Substitutions in a minibinder directed against ribosome assembly factor Mrt4

A phenylalanine on a short strand marked the binding site on Mrt4, a ribosome assembly factor from Eimeriorina. Around it lay a largely nonpolar helical face and several basic side chains. All structures and outcomes described here were predicted by computation, and none was measured in an assay.

Target sequence: MAPSKRAKVVSLTKTKKQKTGNRSSASQAKNLLIDGVRQMAEEEGMHIYVIEVHNQKNSLFKLARDALKPGKLFFGKNKVLQVALGSQPSTECLDNVYKLSKMLKGERGILITKHDLPEVKKLLAQVTADEYAKAGFLATKTIMLEPGFDALERFPHSMEPRLRSLGLPTQLQNGKINLLGKHTVCTEGSALSVEQAQILKHLDVKMARFSLSVVGHWHNGMVEAL

Starting binder, 87 residues: DKVYALFLGFMLLTNLLDEGKKNPDFDEARFDRLVERFFAELGSGTLSDSDIEELGRKFSELMPEEYKEEAREDFIEEAREALEEAN

Predicted starting complex, target first:
């Protein structure tokens, strides 16, 4: 007996946007994507994972996709993924998968694969890298710049107005950037401001770490929050 | 995998739309026409490398000035990946 809950609910979803006109090719692609995700998830022996990304960087997603093959990793378009899996018991494509769909929030996506949880964790652990911290990140170390010309020697003089706008006490002297006083860029344990994060990026300081973790797992109608 | 190629294309163009809308003068009609062209050519298998470079330039023209170069480079790289996944 085929459950009727897989067959019909999403076909009622309209994808047209009134202000941007008719996106018929984009709408067809969206519907094909929804149907394709369902077909992948419904294949025998599949696991579905909710994956959370920490300190996101687009280039590292390609490495993650390659490392997880033949599994398919979907980041972004969470509303489309939720429509594909279903967000209610009446709309879900697989038993109890709606509980997993509810975990798709924030910086999360899904992975559809035959790999079990220990193997997925192993593969995700291999995809990590140092990355620049964003505003709000709790600094992991204190960084201070000593006064003089050495601290900012890497920068051309044209950067001095930008560095000053970010809060560095700078002055141009003989075509070089002079730091006029000792400056604390960030303090360990304190959240970075927007300006502090930008200064760290200009200094090429990667204080955060790109990583992926499993938040949820669906297999054979069983859902586990992790 | 044609389904995964479509996903990559949706991700790419959604990111460009979000950046383009940061300008109040964003030309949505022109953006929509470029989106239609991209998916039509990707879906029919007629999207070439030269089409990708042309589309990258045209999409970048709609972006804020500080993002134009990044938008063009990102589009070209990610559209090529979508094309490879479609084959």
């Amino acid at each position: 007996m085929a459950p009727s809950k897989r067959a019909k609910v999403v076909s009622l979803t309209k994808t047209k946007k009134q202000k941007t006109g008719n996106r018929s090719s984009a709408s067809q692609a969206k519907n094909l994507l929804i149907d394709g995700v369902r077909q992948m998830a419904e294949e025998e022996g599949m696991h579905i994972y909710v994956i959370e990304v920490h300190n996101q960087k687009n280039s590292l997603f390609k490495l993650a996709r390659d490392a997880l093959k033949p599994g398919k990793l979907f980041f972004g378009k969470n509303k489309v993924l939720q429509v594909a899996l279903g967000s209610q018991p009446s709309t879900e494509c697989l038993d109890n998968v709606y509980k997993l769909s509810k975990m798709l929030k924030g910086e999360r996506g899904i992975l559809i694969t035959k790999h079990d949880l220990p193997e997925v964790k192993k593969l995700l652990a291999q995809v990590t890298a140092d990355e620049y911290a964003k505003a709000g990140f709790l600094a992991t170390k204190t960084i201070m710049l000593e006064p003089g010309f050495d601290a900012l020697e890497r920068f051309p003089h044209s950067m001095e107005p930008r560095l000053r706008s970010l809060g560095l006490p700078t002055q141009l002297q003989n075509g070089k950037i002079n730091l006029l006083g000792k400056h604390t860029v960030c303090t360990e344990g304190s959240a970075l401001s927007v300006e502090q994060a930008q200064i760290l990026k200009h200094l090429d300081v990667k204080m955060a770490r790109f990583s992926l973790s499993v938040v949820g797992h669906w297999h054979n109608g069983m859902v586990e929050a992790l | 995998d044609k389904v995964y190629a479509l996903f990559l294309g949706f991700m790419l163009l959604t990111n460009l739309l979000d950046e383009g809308k940061k300008n109040p003068d964003f030309d949505e009609a022109r953006f929509d026409r470029l989106v239609e062209r991209f998916f039509a050519e990707l879906g029919s298998g007629t999207l070439s490398d030269s089409d990708i470079e042309e589309l990258g330039r045209k999409f970048s023209e709609l972006m804020p000035e500080e993002y134009k170069e990044e938008a063009r480079e990102d589009f070209i790289e990610e559209a090529r990946e979508a094309l490879e996944e479609a084959n």

In the starting design, binder helix 1 set Val3, Tyr4, Leu6, Phe7, Phe10 and Met11 against a target surface that included Ala29, Leu32, Leu33, the strand residue Phe74 and the loop after it. Helix 2 lay near target Ser25, and helix 4 supplied salt bridges. Each variant was made from and compared with the reference, the best design up to that point.

Glu81Asp, in binder helix 4, left the score about the same. The shorter acid kept the salt bridges to target Lys62 and Arg65, although the pose shifted.

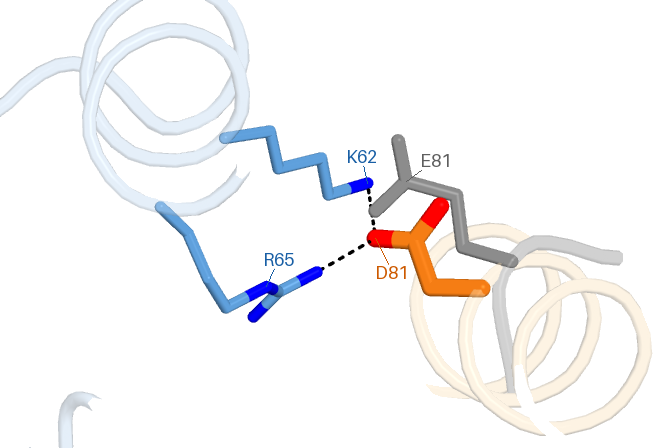
Glu81Asp, with the old side chain in gray, the new one in orange, and target Lys62 and Arg65 in blue. The close-ups each come from a single predicted structure, whose polar contacts are dashed; a bond that most other predictions lack is treated as absent in the text.

Leu6Tyr, in helix 1, gave a comparable predicted binder. Leucine had rested against target Ala29 and Leu32, whereas tyrosine found no steady partner, and binder Phe7 lost contact with target Phe75. The contacts did not explain why these losses were tolerated.

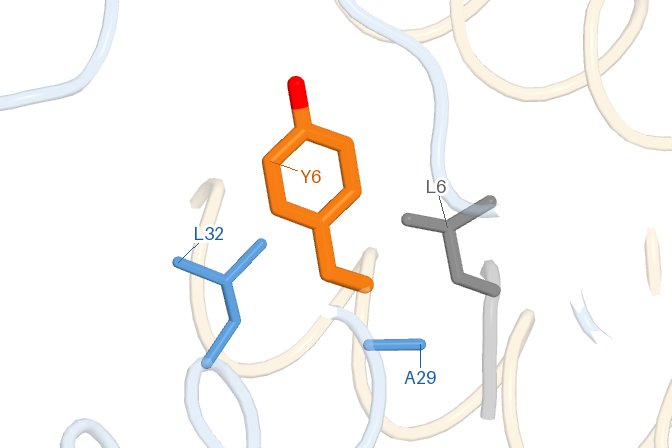
Leu6Tyr beside target Ala29 and Leu32.

With Glu36Ser, in helix 2, the modelled interaction was essentially unchanged. Serine gave up the glutamate's hydrogen bonds to target Ser24 and Ser25. In the shifted pose, binder Phe7 left target Phe75, but Phe10 reached target Leu33, which may have compensated.

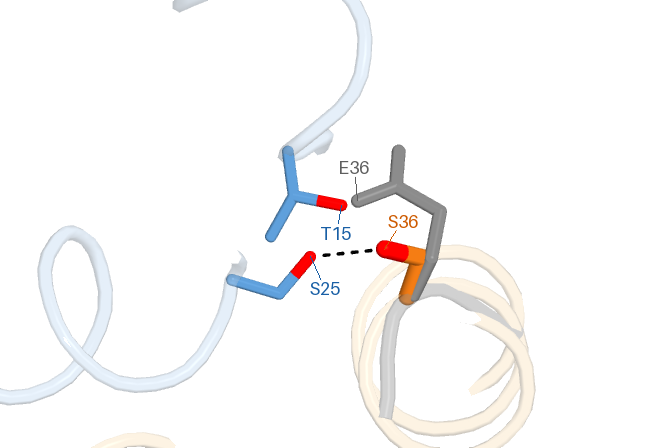
Glu36Ser near target Thr15 and Ser25, with the old binder laid onto the new pose.

Glu81Gln scored about level with the reference. The neutral amide still lay against target Lys62 and hydrogen-bonded to Arg65, again in a shifted pose. A charge at this position therefore appeared dispensable.

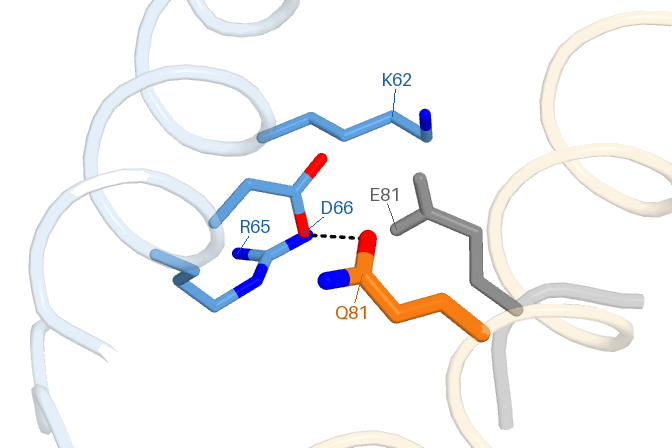
Glu81Gln with target Lys62, Arg65 and Asp66.

Phe31Gln, in helix 2, was inferior by the score. The phenylalanine had made no steady target contact, yet the variant could not be placed reliably on the target. The ring may have supported the binder's own fold in a way that a polar amide could not.

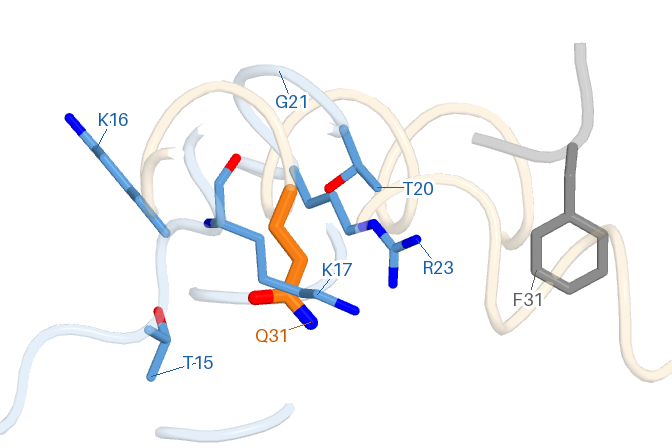
Phe31Gln laid onto the earlier design's pose, near target Thr15, Lys16, Lys17 and Arg23.

Glu78Gln, in helix 4, gave a better predicted binder and became the reference. Glutamate had only grazed target Asn58, and glutamine had no persistent contact, so the interface offered no clear explanation.

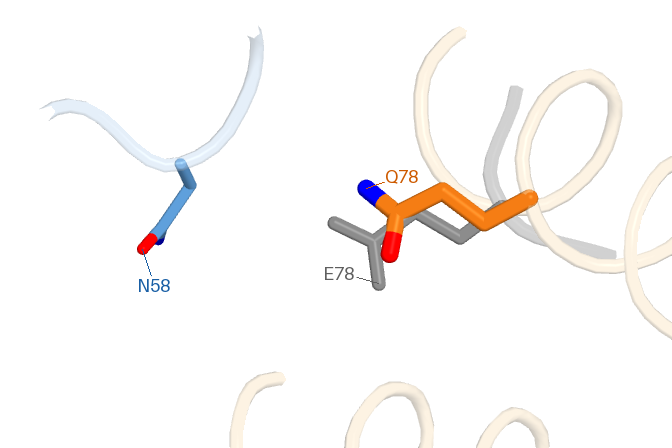
Glu78Gln beside target Asn58.

Phe7Tyr, in helix 1, made no appreciable difference to the score and was not retained. The ring stayed against target Leu33 and Phe74, while a backbone hydrogen bond replaced the packing at Phe75. Binder Asp18 also gained a salt bridge to target Lys77. The site seemed to accept the hydroxyl without rewarding it.

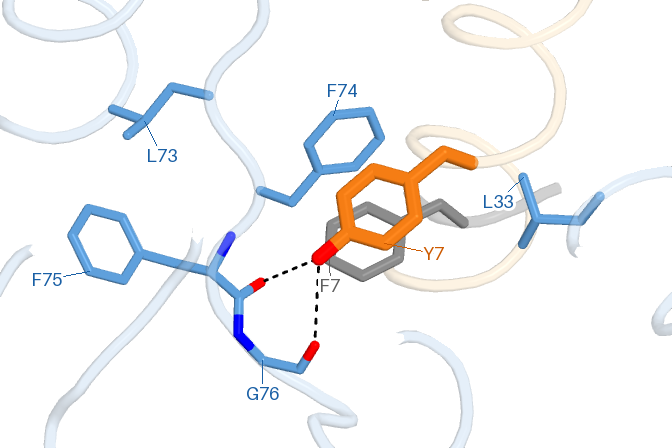
Phe7Tyr among target Leu33, Leu73, Phe74, Phe75 and Gly76.

Leu8Pro made the modelled interaction far weaker. Leucine had leaned on target Arg65, and with proline no dependable arrangement of the complex emerged. Lacking a backbone amide hydrogen, proline probably disrupted helix 1, which bore most of the interface.

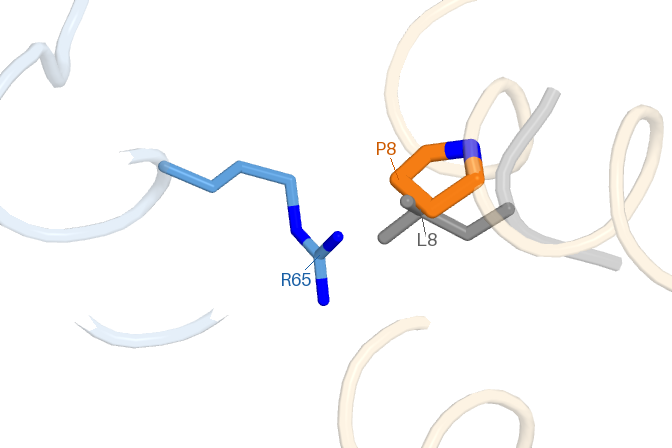
Leu8Pro beside target Arg65.

Gly43Leu, in helix 2, was far superior by the score and joined Glu78Gln in the reference. Where glycine had made no steady contact, leucine fitted against target Ser25, Gln28 and Ala29. Binder Phe10 gained contact with target Ala29, and Glu36 a hydrogen bond to the backbone of target Ala26. Covering this part of the target helix apparently outweighed the loss of the salt bridge from binder Glu85 to target Lys69.

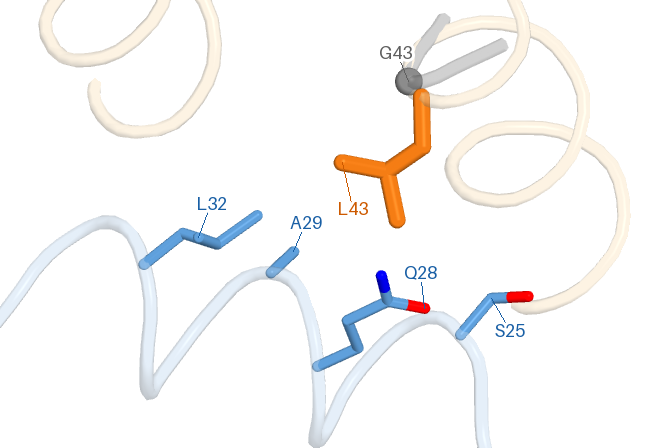
Gly43Leu with target Ser25, Gln28, Ala29 and Leu32, the old binder being laid onto the new pose.

Phe7Val produced a much poorer predicted binder. Valine still touched target Leu33 and Phe74 but no longer Phe75. The pose moved, separating binder Val3 from target Leu33 and binder Met11 from target Gly76. Since tyrosine had been tolerated, this position probably needed the reach of an aromatic ring.

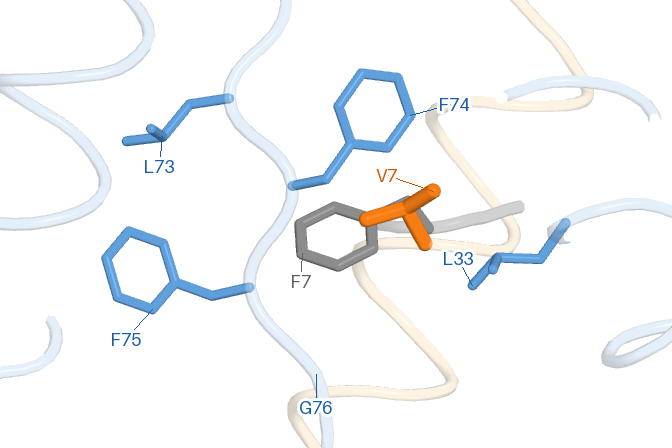
Phe7Val among target Leu33, Leu73, Phe74, Phe75 and Gly76.

The modelled interaction became weaker with Glu36Asp. Aspartate preserved the hydrogen bonds to the backbone of target Ser25 and Ala26 but lost contact with Ser24, and binder Leu43 drew away from Ser25. Serine had been tolerated earlier, so the geometry here may have mattered more once Leu43 shared this surface.

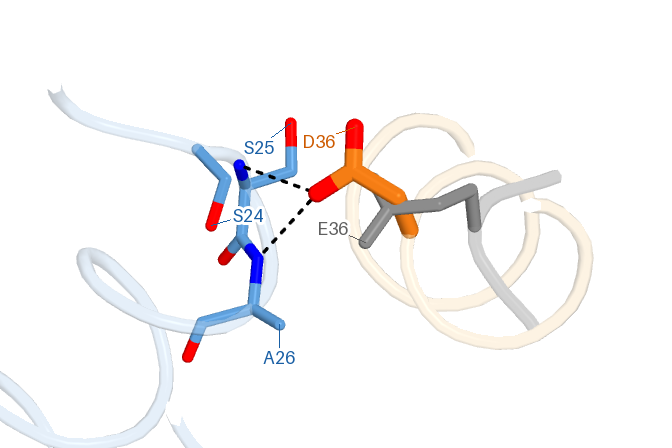
Glu36Asp with target Ser24, Ser25 and Ala26.

Leu6Tyr, repeated on the reference carrying Gln78 and Leu43, was far inferior by the score. Tyrosine now contacted target Val10, Leu32 and Leu33 and hydrogen-bonded to the backbone of Ala29. However, the pose shifted, and binder Val3, Phe7 and Phe10 lost target Leu33, Phe75 and Lys30, respectively. The contrast with its earlier neutral result suggested that the newer interface had less room for a bulky ring.

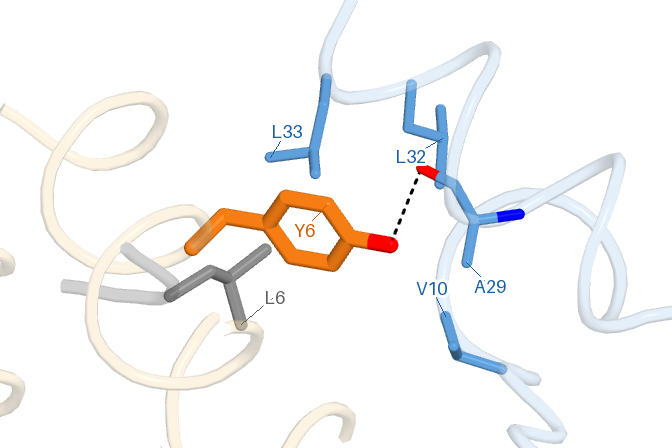
Leu6Tyr with target Val10, Ala29, Leu32 and Leu33.

A poorer predicted binder resulted from Phe10Leu, in helix 1. The ring had spanned target Ala29, Lys30 and Leu33, while leucine only brushed the latter two, probably because it was too small. Binder Glu36 also lost its hydrogen bond to target Ala26.

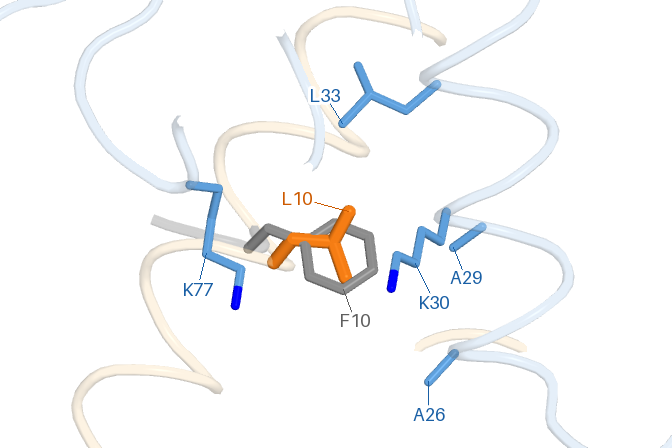
Phe10Leu with target Ala26, Ala29, Lys30, Leu33 and Lys77.

Leu6Ala weakened the modelled interaction. Alanine scarcely reached target Ala29 and lost Leu32, although binder Val3 picked up that contact. In this background, leucine seemed to offer a suitable size between alanine and tyrosine.

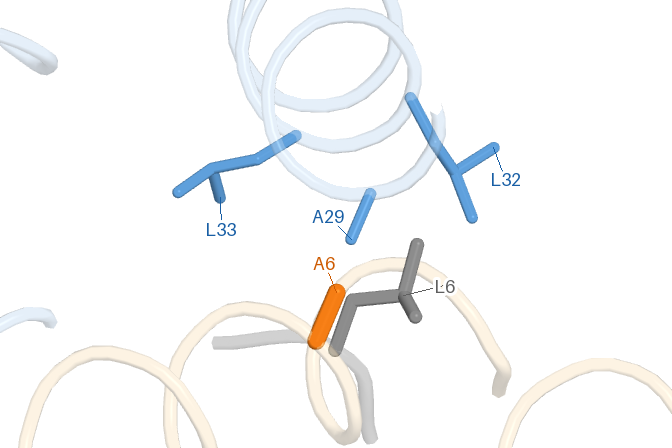
Leu6Ala beside target Ala29, Leu32 and Leu33.

Leu43His was markedly inferior by the score. Histidine held none of the leucine's contacts with target Ser25, Gln28 and Ala29. As the pose shifted, binder Leu6 lost target Ala29, and Glu36 lost its hydrogen bond to the Ser25 backbone. A flat, polar ring appeared ill suited to a patch that an aliphatic side chain had covered well.

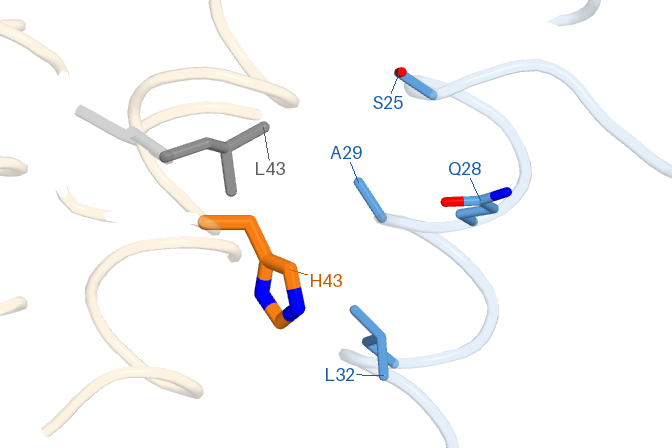
Leu43His with target Ser25, Gln28, Ala29 and Leu32.

Met11Asn, in helix 1, strengthened the modelled interaction and was carried into the reference. Methionine had lain along target Phe75, Gly76 and Lys77. Asparagine kept the latter two and hydrogen-bonded to the backbone of Lys77, plausibly a good match for a loop with free backbone groups. Neighbouring changes may also have contributed: binder Val3, Leu6 and Phe7 gained target Phe74, Leu33 and Val80, respectively, although Val3 lost Leu33 and Tyr4 lost its hydrogen bond to Leu73.

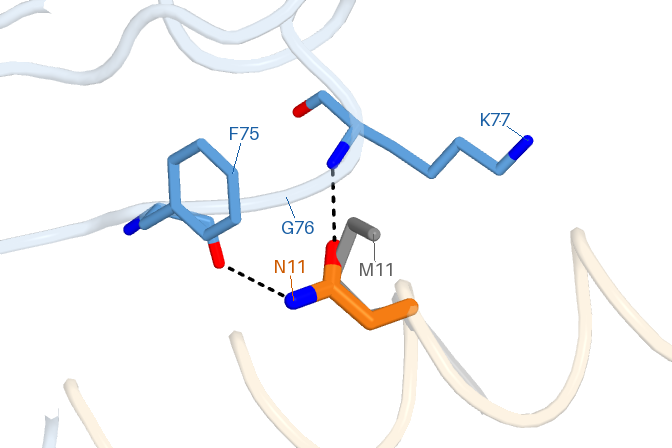
Met11Asn with target Phe75, Gly76 and Lys77, the old binder being laid onto the new pose.

Leu43Glu yielded a far poorer predicted binder. Glutamate left target Ser25, Gln28 and Ala29 and only skimmed Leu32, and the contacts just gained by binder Val3, Leu6 and Phe7 disappeared. As with histidine, polarity was the likely difficulty, a carboxylate being costly to withdraw from water.

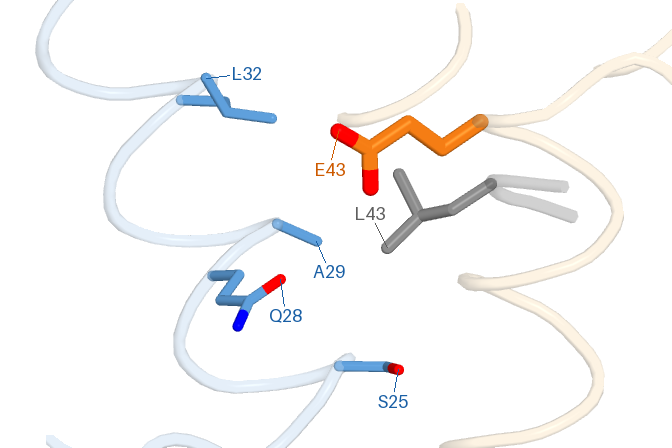
Leu43Glu with target Ser25, Gln28, Ala29 and Leu32.

The best design overall combined Met11Asn, Gly43Leu and Glu78Gln. It was far superior to the start by the score, and its interface was predicted with confidence.

Final binder sequence: DKVYALFLGFNLLTNLLDEGKKNPDFDEARFDRLVERFFAELLSGTLSDSDIEELGRKFSELMPEEYKEEAREDFIEQAREALEEAN

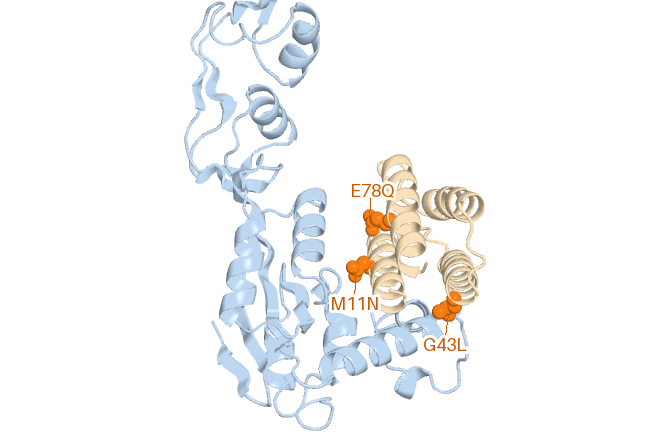
The final complex, with the target in pale blue, the binder in pale orange, and the side chains from Met11Asn, Gly43Leu and Glu78Gln as orange spheres.

The predictions favored a binder that covered the target helix around Ala29 and Leu33, together with Phe74, using nonpolar side chains of matched size. On the binder, this meant leucine at positions 6 and 43, an aromatic ring at 7 and phenylalanine at 10. Polar groups were favored where they met target backbone, with asparagine at 11 facing Lys77 and, once Leu43 was present, glutamate rather than aspartate at 36 facing Ser25 and Ala26. Glutamine was preferred to glutamate at 78 for no evident reason, and charge at 81 mattered little. The predictions disfavored smaller side chains at 6, 7 and 10, tyrosine at 6 alongside Leu43, and glycine, histidine or glutamate at 43. They also argued against substitutions likely to disturb the binder's fold, namely proline at 8 and glutamine in place of Phe31.